# Editing a minibinder against an NAD(P)-binding protein

The target is an NAD(P)-binding domain-containing protein from Exiguobacterium, possibly a single domain of it.

Target sequence: MRLLERLLEDGHDVRLLSRREVEPRDRLMVIIGDATDADAIAETVKSADVVMSALGTDKQDVLSRFTPLIISTMQAAGITRILTVGTAGILQAHDSDHYRFETRESKRSMTTAAEDHARAYELLDASPLDYTIVCPTQLIEDASVGNIVITADVLGTQNSGPISRDDVAELVIQAWENNSYRRHRVGITTES

The site combines exposed strands, their neighboring loops and a helical face with both hydrophobic and charged side chains. The 63-residue binder meets it with two helices and a strand.

Starting binder: EEEEEEYLALLRALLYGMLAANDNEDAEDDFEEALDDFFERTRGNPKFRKRVVLIFDVQESSR

In silico complex, binder last:
Amino acid sequence: MRLLERLLEDGHDVRLLSRREVEPRDRLMVIIGDATDADAIAETVKSADVVMSALGTDKQDVLSRFTPLIISTMQAAGITRILTVGTAGILQAHDSDHYRFETRESKRSMTTAAEDHARAYELLDASPLDYTIVCPTQLIEDASVGNIVITADVLGTQNSGPISRDDVAELVIQAWENNSYRRHRVGITTES
Amino acid sequence: EEEEEEYLALLRALLYGMLAANDNEDAEDDFEEALDDFFERTRGNPKFRKRVVLIFDVQESSR
Repeated sequence: MRLLERLLEDGHDVRLLSRREVEPRDRLMVIIGDATDADAIAETVKSADVVMSALGTDKQDVLSRFTPLIISTMQAAGITRILTVGTAGILQAHDSDHYRFETRESKRSMTTAAEDHARAYELLDASPLDYTIVCPTQLIEDASVGNIVITADVLGTQNSGPISRDDVAELVIQAWENNSYRRHRVGITTES
Repeated sequence: EEEEEEYLALLRALLYGMLAANDNEDAEDDFEEALDDFFERTRGNPKFRKRVVLIFDVQESSR
């Protein structure tokens, strides 16, 4: 029985959910679909070691609708490790129990995007999943300038700056490899 | 070991590509190149048989 199960095992190293066309490749399974479509999520999430999401918000509720679906699908499949990219706005503020986006630490004037990220965090934290939410300040293409500051649950500096996408990607990878920041938000930023 | 570090570097390049493509339609070609590189460099190596689900989707139209 076990030998037959291994022979019938999914032959893909990467399963990718995307709204956009991606060229077919051996050992890549592309599910073209909406992140709020339960069938698309169920097809995407099979027999995986880890789920990594760079899903952004529609500045309304896409993360709030996606997150219950990914939680239930991962639980049904027996998959526990998920790493996502959030926003520094949902880190805990330094002097209160509020999110940064709710305080003067945040310079943003609209909060609906941060509210969607916060709802997603609350859903993940209420679940048994081993989540990590990497929460960067403003992403930039260029290399980060200054010291990179990585801190669980809070933004580790009052003098924050932008952070490169490459440094955010590196943190996600290192958190998976080292099994770090399980059930934490993780602030990542620069300071001068 | 060096082989595991190479795998993680290739996976980091995929994540970088996904993050960039969310912001810039031109970065989609770079993401496709990162996918080519990943599968070419990991082809047939049993040490790289980890299974990764990537979710790369925005509700807005591509920019």

The binder's strand lies between the target's strands around R15 and M52. Its first helix covers target residues R165 to E177, and its second runs along target residues R20 to L28. All structures and outcomes here come from computation, and none has been checked in the laboratory.

## L19K/D36E

How does L19K/D36E compare with the starting design?

Prediction: It is a far poorer predicted binder, with no reliable placement on the target. Binder L19 originally touches target V85, R165 and V168, while binder D36 forms a salt bridge with target R25. Lysine would bring positive charge beside valines and an arginine, a plausible problem, though the longer acid at 36 may also matter.

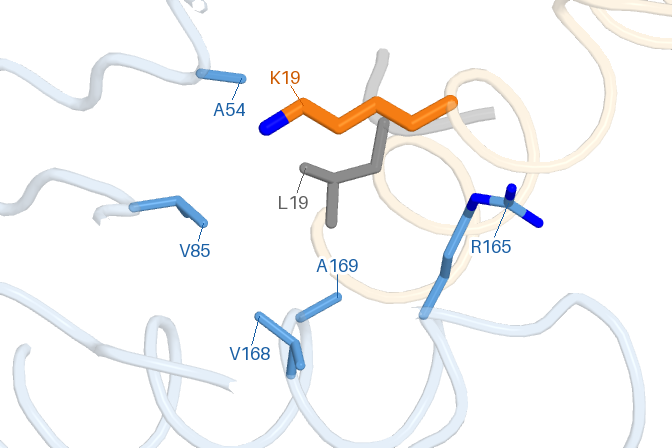
L19K overlaid on the starting pose near target V85, R165 and V168, with the old side chain gray, the new one orange and target residues blue. Each close-up shows one of several predicted models, with close polar atoms joined by dashes; the discussion ignores those that don't recur across predictions.

## R43K/K50R

What does exchanging basic residues in R43K/K50R do?

Prediction: The exchange is predicted to be beneficial, and this variant becomes the best design so far. Binder loop position 43 has no consistent target contact either way, and R50 lies against target W176 as lysine did. Arginine's flat tip may suit that ring better. Elsewhere, binder E25 gains a salt bridge with target R20, so the cause is uncertain.

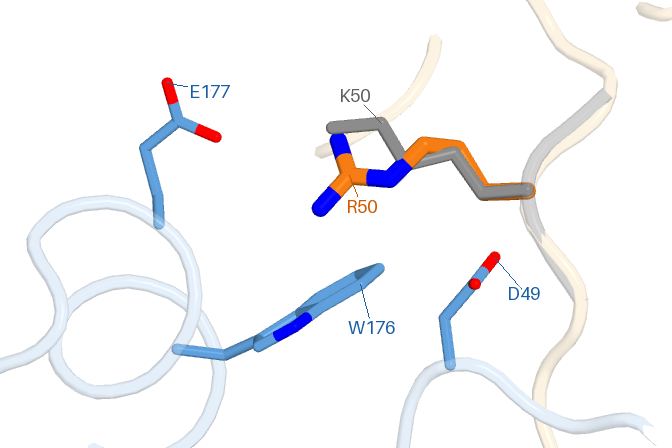
K50R beside target D49, W176 and E177.

## R51L/L54Y/F56A

How does the binder respond to R51L/L54Y/F56A, in and just after its strand?

Prediction: It is far less likely to bind, by the model, and finds no dependable pose. Binder R51 normally hydrogen-bonds to target S47 and forms a salt bridge with target D49, which leucine's side chain cannot do. Tyrosine could crowd target V14 and M52, and alanine removes the ring touching target L16 and S18.

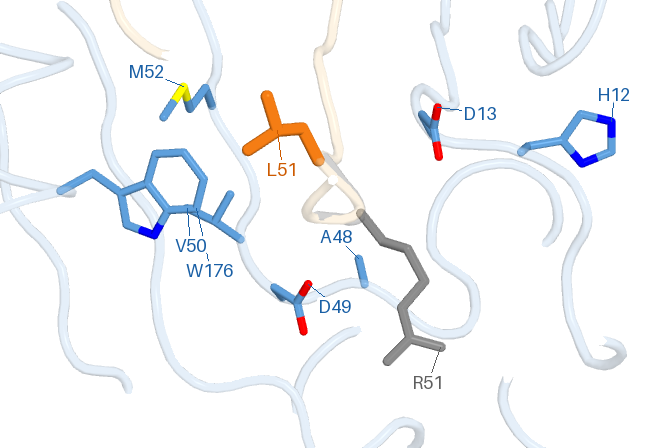
R51L overlaid on the earlier pose near target A48, D49 and V50.

## E32Q/V53A/D57N

What follows from E32Q/V53A/D57N?

Prediction: These edits are predicted to be deleterious. In the second helix, binder Q32 trades a salt bridge with target R25 for a hydrogen bond. Position 57 only grazes the target before and after. Binder A53 still reaches target T44, V45 and V51, but probably fills that space less well. Binder F56 also loses its backbone bond to target L17.

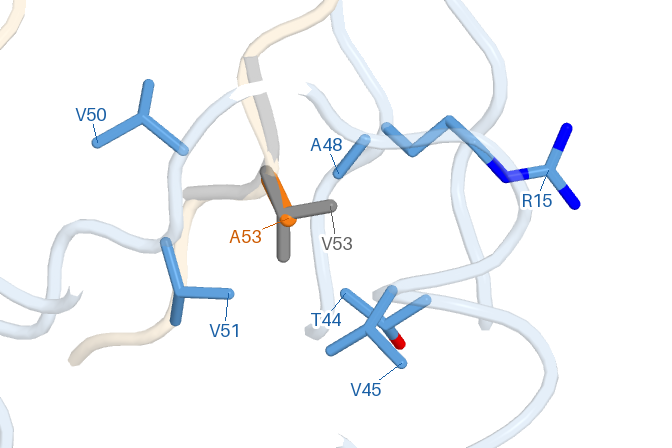
V53A among target T44, V45, V50 and V51.

## F39L/V53A/V58P

How does F39L/V53A/V58P fare?

Prediction: This is a much poorer predicted binder. Binder L39 keeps target R25, R27 and L28 but loses the phenylalanine's contact with target V14. Binder P58 gives up a backbone bond to target R19, and A53 keeps its neighbors with a smaller side chain. Reduced hydrophobic filling at 39 and 53 could contribute.

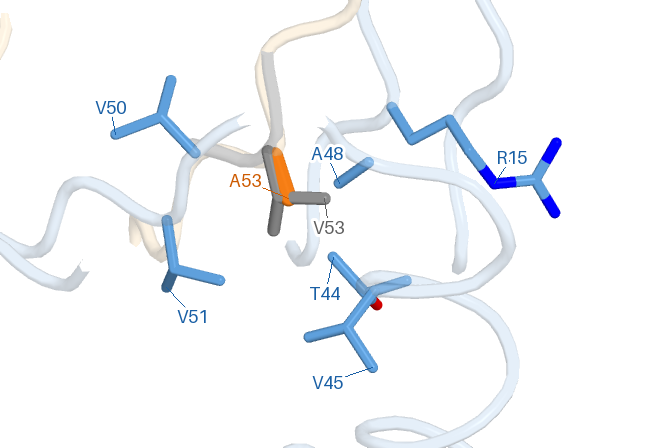
V53A near target T44, V45 and A48.

## Y16V/R51M

What happens with Y16V/R51M?

Prediction: Binding becomes far less likely, by the model, and the complex is not reliably placed. Valine removes the first helix's ring against target R165 and D166, and is a weaker helix former. Methionine offers arginine's length at 51 without its charge for target D49. Either change could be responsible.

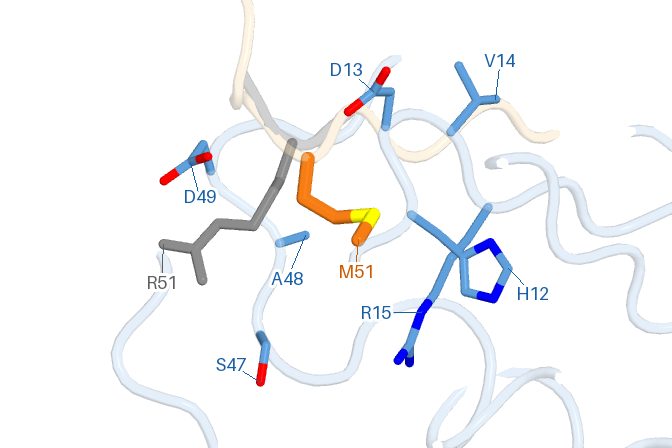
R51M near target S47, A48 and D49.

## L19I/V52I/V53A

What comes of the hydrophobic substitutions L19I/V52I/V53A?

Prediction: The result is a poorer predicted binder. Binder I19 keeps target R165 and gains A169, but loses V85 and V168, suggesting that side-chain shape matters here. Binder I52 and A53 retain their strand contacts. All three variants with V53A fall behind, which casts suspicion on that edit without isolating it.

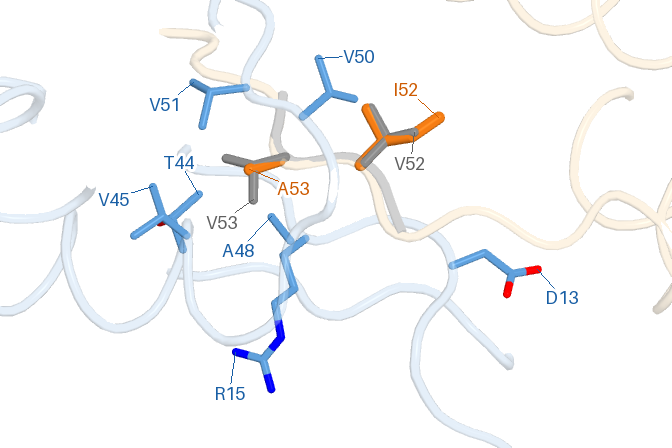
V53A and V52I near target D13, R15, V45 and V50.

## R51I/V58P

What effect does R51I/V58P have?

Prediction: The pair is predicted to be strongly deleterious, leaving no credible pose. Isoleucine suits strands generally, but cannot replace binder R51's side-chain bonds to target S47 and D49. Proline also restricts the loop where binder V58 bonds to target R19.

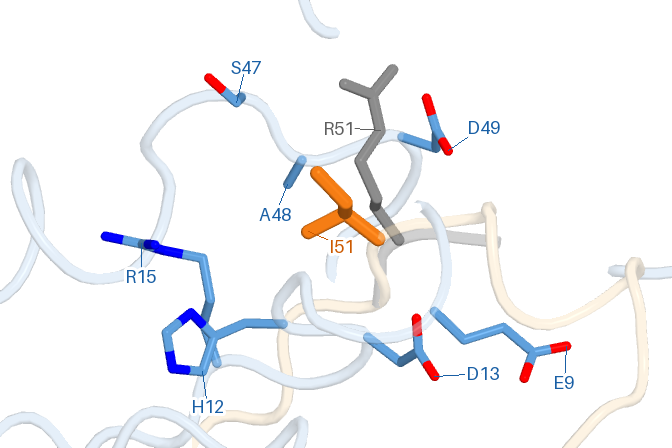
R51I near target D13, S47 and D49.

## R12W/M18Q/R50A

How does R12W/M18Q/R50A compare with the best design so far?

Prediction: By the model, it is much less likely to bind, and its position is unresolved. Tryptophan cannot make binder R12's salt bridges with target D166 and E170. Glutamine puts a polar group where binder M18 touches target A54, and alanine removes most of the side chain against target W176. Their individual costs cannot be separated.

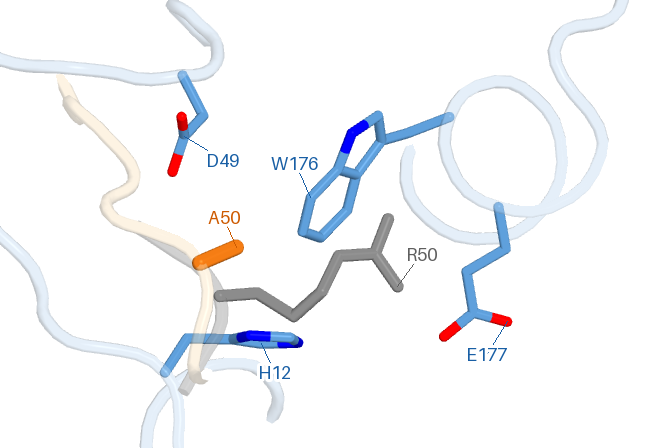
R50A beside target D49, W176 and E177.

## L15F/F38Y/R51H

What do the ring-bearing replacements L15F/F38Y/R51H do?

Prediction: They give a far poorer predicted binder without a trustworthy pose. Binder L15 sits among target M52, A169, V172 and I173, where phenylalanine may be too large. Tyrosine adds a hydroxyl to the ring that meets target V14. Histidine, shorter than arginine and mostly neutral, probably pairs less well with target D49.

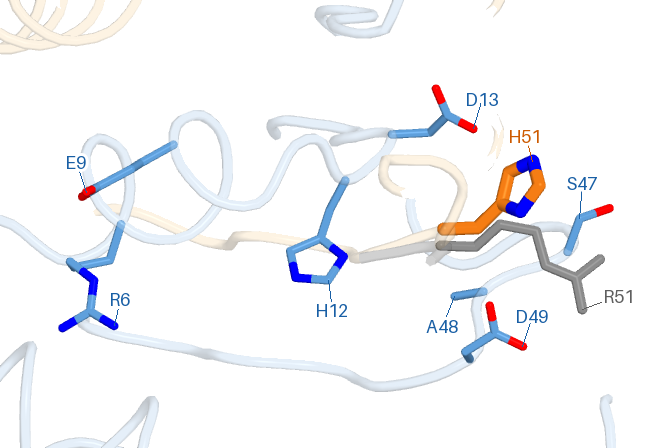
R51H near target H12, S47 and D49.

## A21K/L35F

What is the effect of A21K/L35F, with an edit in each helix?

Prediction: A strongly deleterious effect is predicted, with no convincing docked arrangement. Binder A21 has no regular target contact, and L35 rests against target R25. Larger side chains might disturb the binder's own fold, but the contacts do not explain so large a loss.

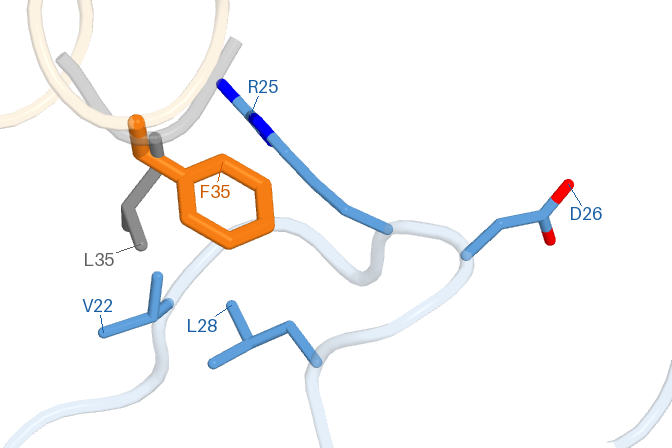
L35F near target V22, R25 and L28.

## V52I/V53I/L54I

How does an isoleucine stretch, V52I/V53I/L54I, perform?

Prediction: This variant is far less likely to bind, by the model, and lacks a clear pose. The original residues alternate backbone bonds between two target strands: binder 52 and 54 pair with target D13, R15 and L17, and binder 53 with target V50 and M52. Extra bulk or altered branching may fit poorly in this enclosed space.

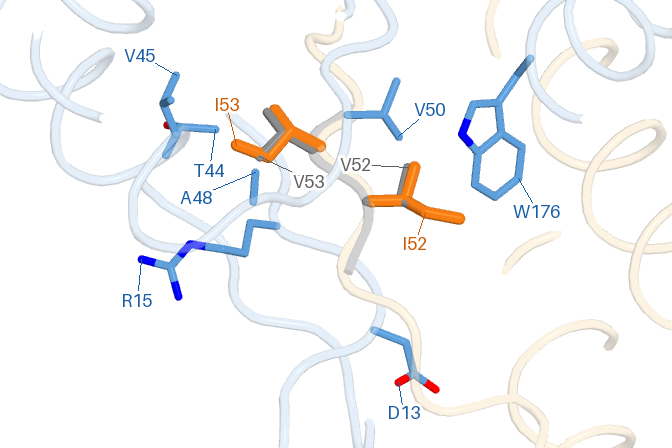
V53I and V52I near target R15, V45, V50 and W176.

## E28M/V52I/V58P

What results from E28M/V52I/V58P?

Prediction: It is a better predicted binder and becomes the best design so far. Binder M28 stays against target R20 without the former salt bridge, and P58 now touches that arginine too, perhaps covering its nonpolar portion. Binder I52 preserves the backbone pairing and contacts with target V50 and W176.

No single edit earns the credit. However, V52I and V58P can evidently be accommodated, which points toward their companion edits, including R51I, in the earlier losses.

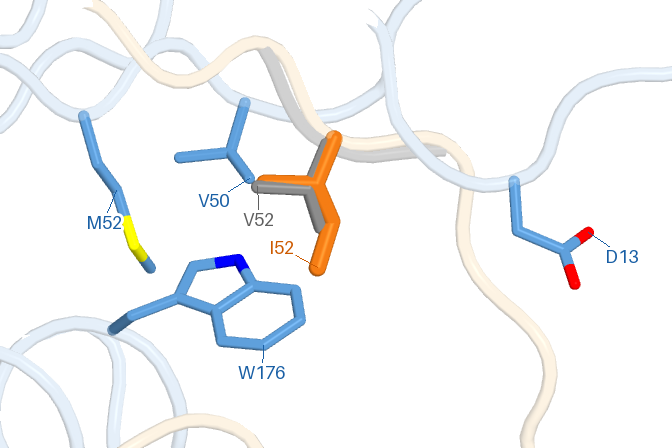
V52I beside target D13, V50, M52 and W176.

## D23Y/L54F/F56Y

What do the aromatic edits D23Y/L54F/F56Y bring?

Prediction: Together they are predicted to be highly deleterious, and no reliable pose emerges. Replacing binder D23 removes its salt bridge with target R165. Phenylalanine at 54 may crowd target V14 and M52, while tyrosine at 56 adds a hydroxyl near target L16, S18 and A54. Tyrosine, isoleucine and phenylalanine at 54 all accompany large losses, suggesting a preference for leucine's shape.

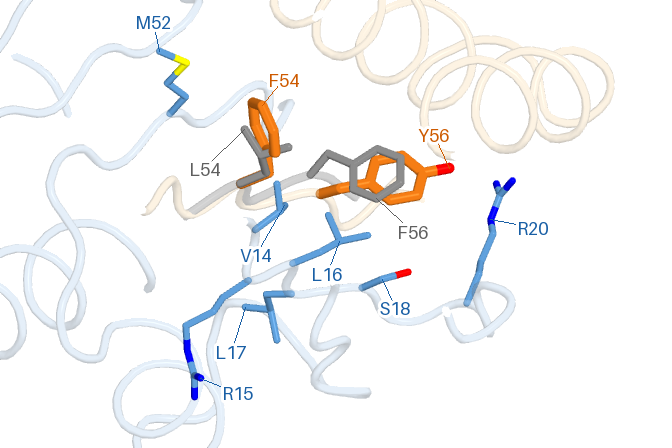
L54F and F56Y near target V14, L16, S18 and M52.

## F39W/R50K

How does F39W/R50K affect predicted binding?

Prediction: The variant is a much poorer predicted binder. Binder W39 keeps target R25 and R27 and gains D26, but loses V14 and L28. Binder K50 still touches target W176, although it reverses part of an earlier gain. Both leucine and tryptophan at 39 lose target V14, so phenylalanine may be the best fit.

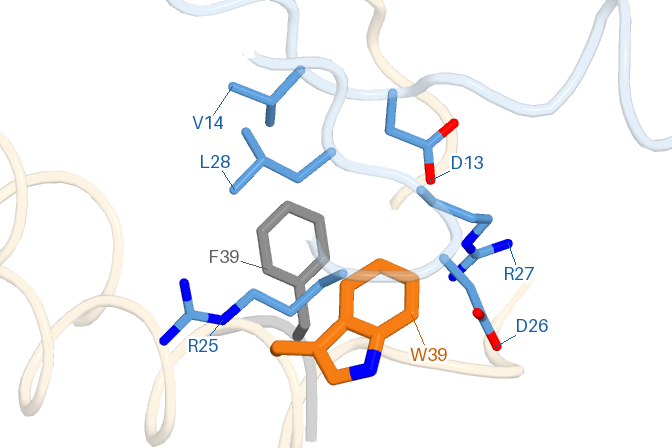
F39W near target V14, R25, D26, R27 and L28.

## E25P/E32Q/D57N

What happens when E25P/E32Q/D57N removes three acidic side chains?

Prediction: The combination is predicted to be beneficial and is carried forward. Binder P25 keeps the backbone bond to target R20 and may steady the second helix's start. Binder Q32 hydrogen-bonds to target R25 and the backbone of E23, while N57 stays against target R19 and L55. The salt bridges from 32 and 57 disappear, so they seem dispensable here, though the contacts do not explain the gain.

E32Q and D57N previously fell behind alongside V53A, adding to the suspicion of that alanine, albeit in a different background.

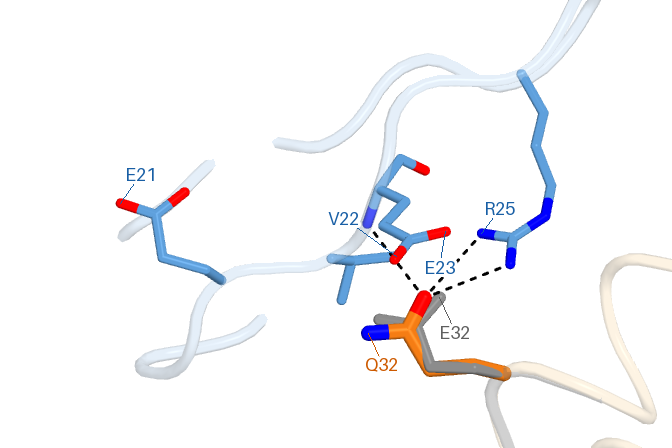
E32Q near target V22, E23 and R25.

## The resulting design

The best design overall carries E25P/E28M/E32Q/R43K/K50R/V52I/D57N/V58P. It is a far better predicted binder than the start, with a confidently modelled interface.

Final binder: EEEEEEYLALLRALLYGMLAANDNPDAMDDFQEALDDFFERTKGNPKFRRRIVLIFNPQESSR

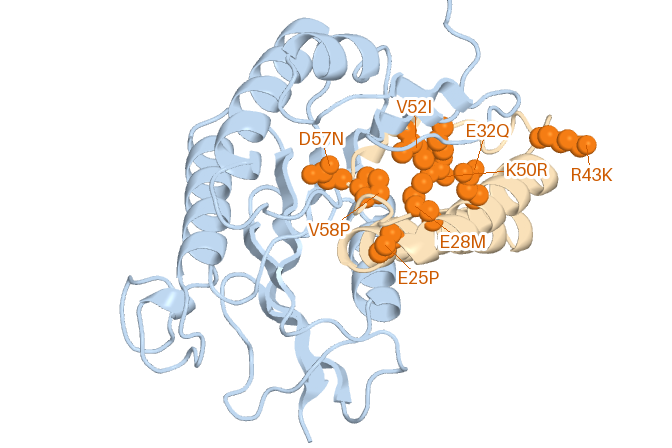
The final complex, with the target pale blue, the binder pale orange and side chains that differ from the start as orange spheres.

## What does this target want from a binder?

The predictions favor a strand at binder positions 51 to 55 that pairs with target strands on both sides. They favor arginine at 51 for target S47 and D49, isoleucine or valine at 52, valine at 53 and leucine at 54. Binder I55 and F56 extend the hydrophobic contact, and R50 meets target W176 and E177.

On the first helix, the favored designs keep leucines at 8, 11, 15 and 19 against the target's hydrophobic face, with R12 opposite target D166 and E170, and D23 opposite target R165. On the second, they keep L35 against target R25 and phenylalanines at 38 and 39 against target V14. Near the target's R19 to R25 loop, proline, methionine and neutral amides can replace several of the binder's acids.

The predictions argue against replacing binder R51, resizing 39 or 53, reshaping 19 or 54, and putting charge at 19. Because every variant combines edits, these preferences remain inferences from recurring patterns.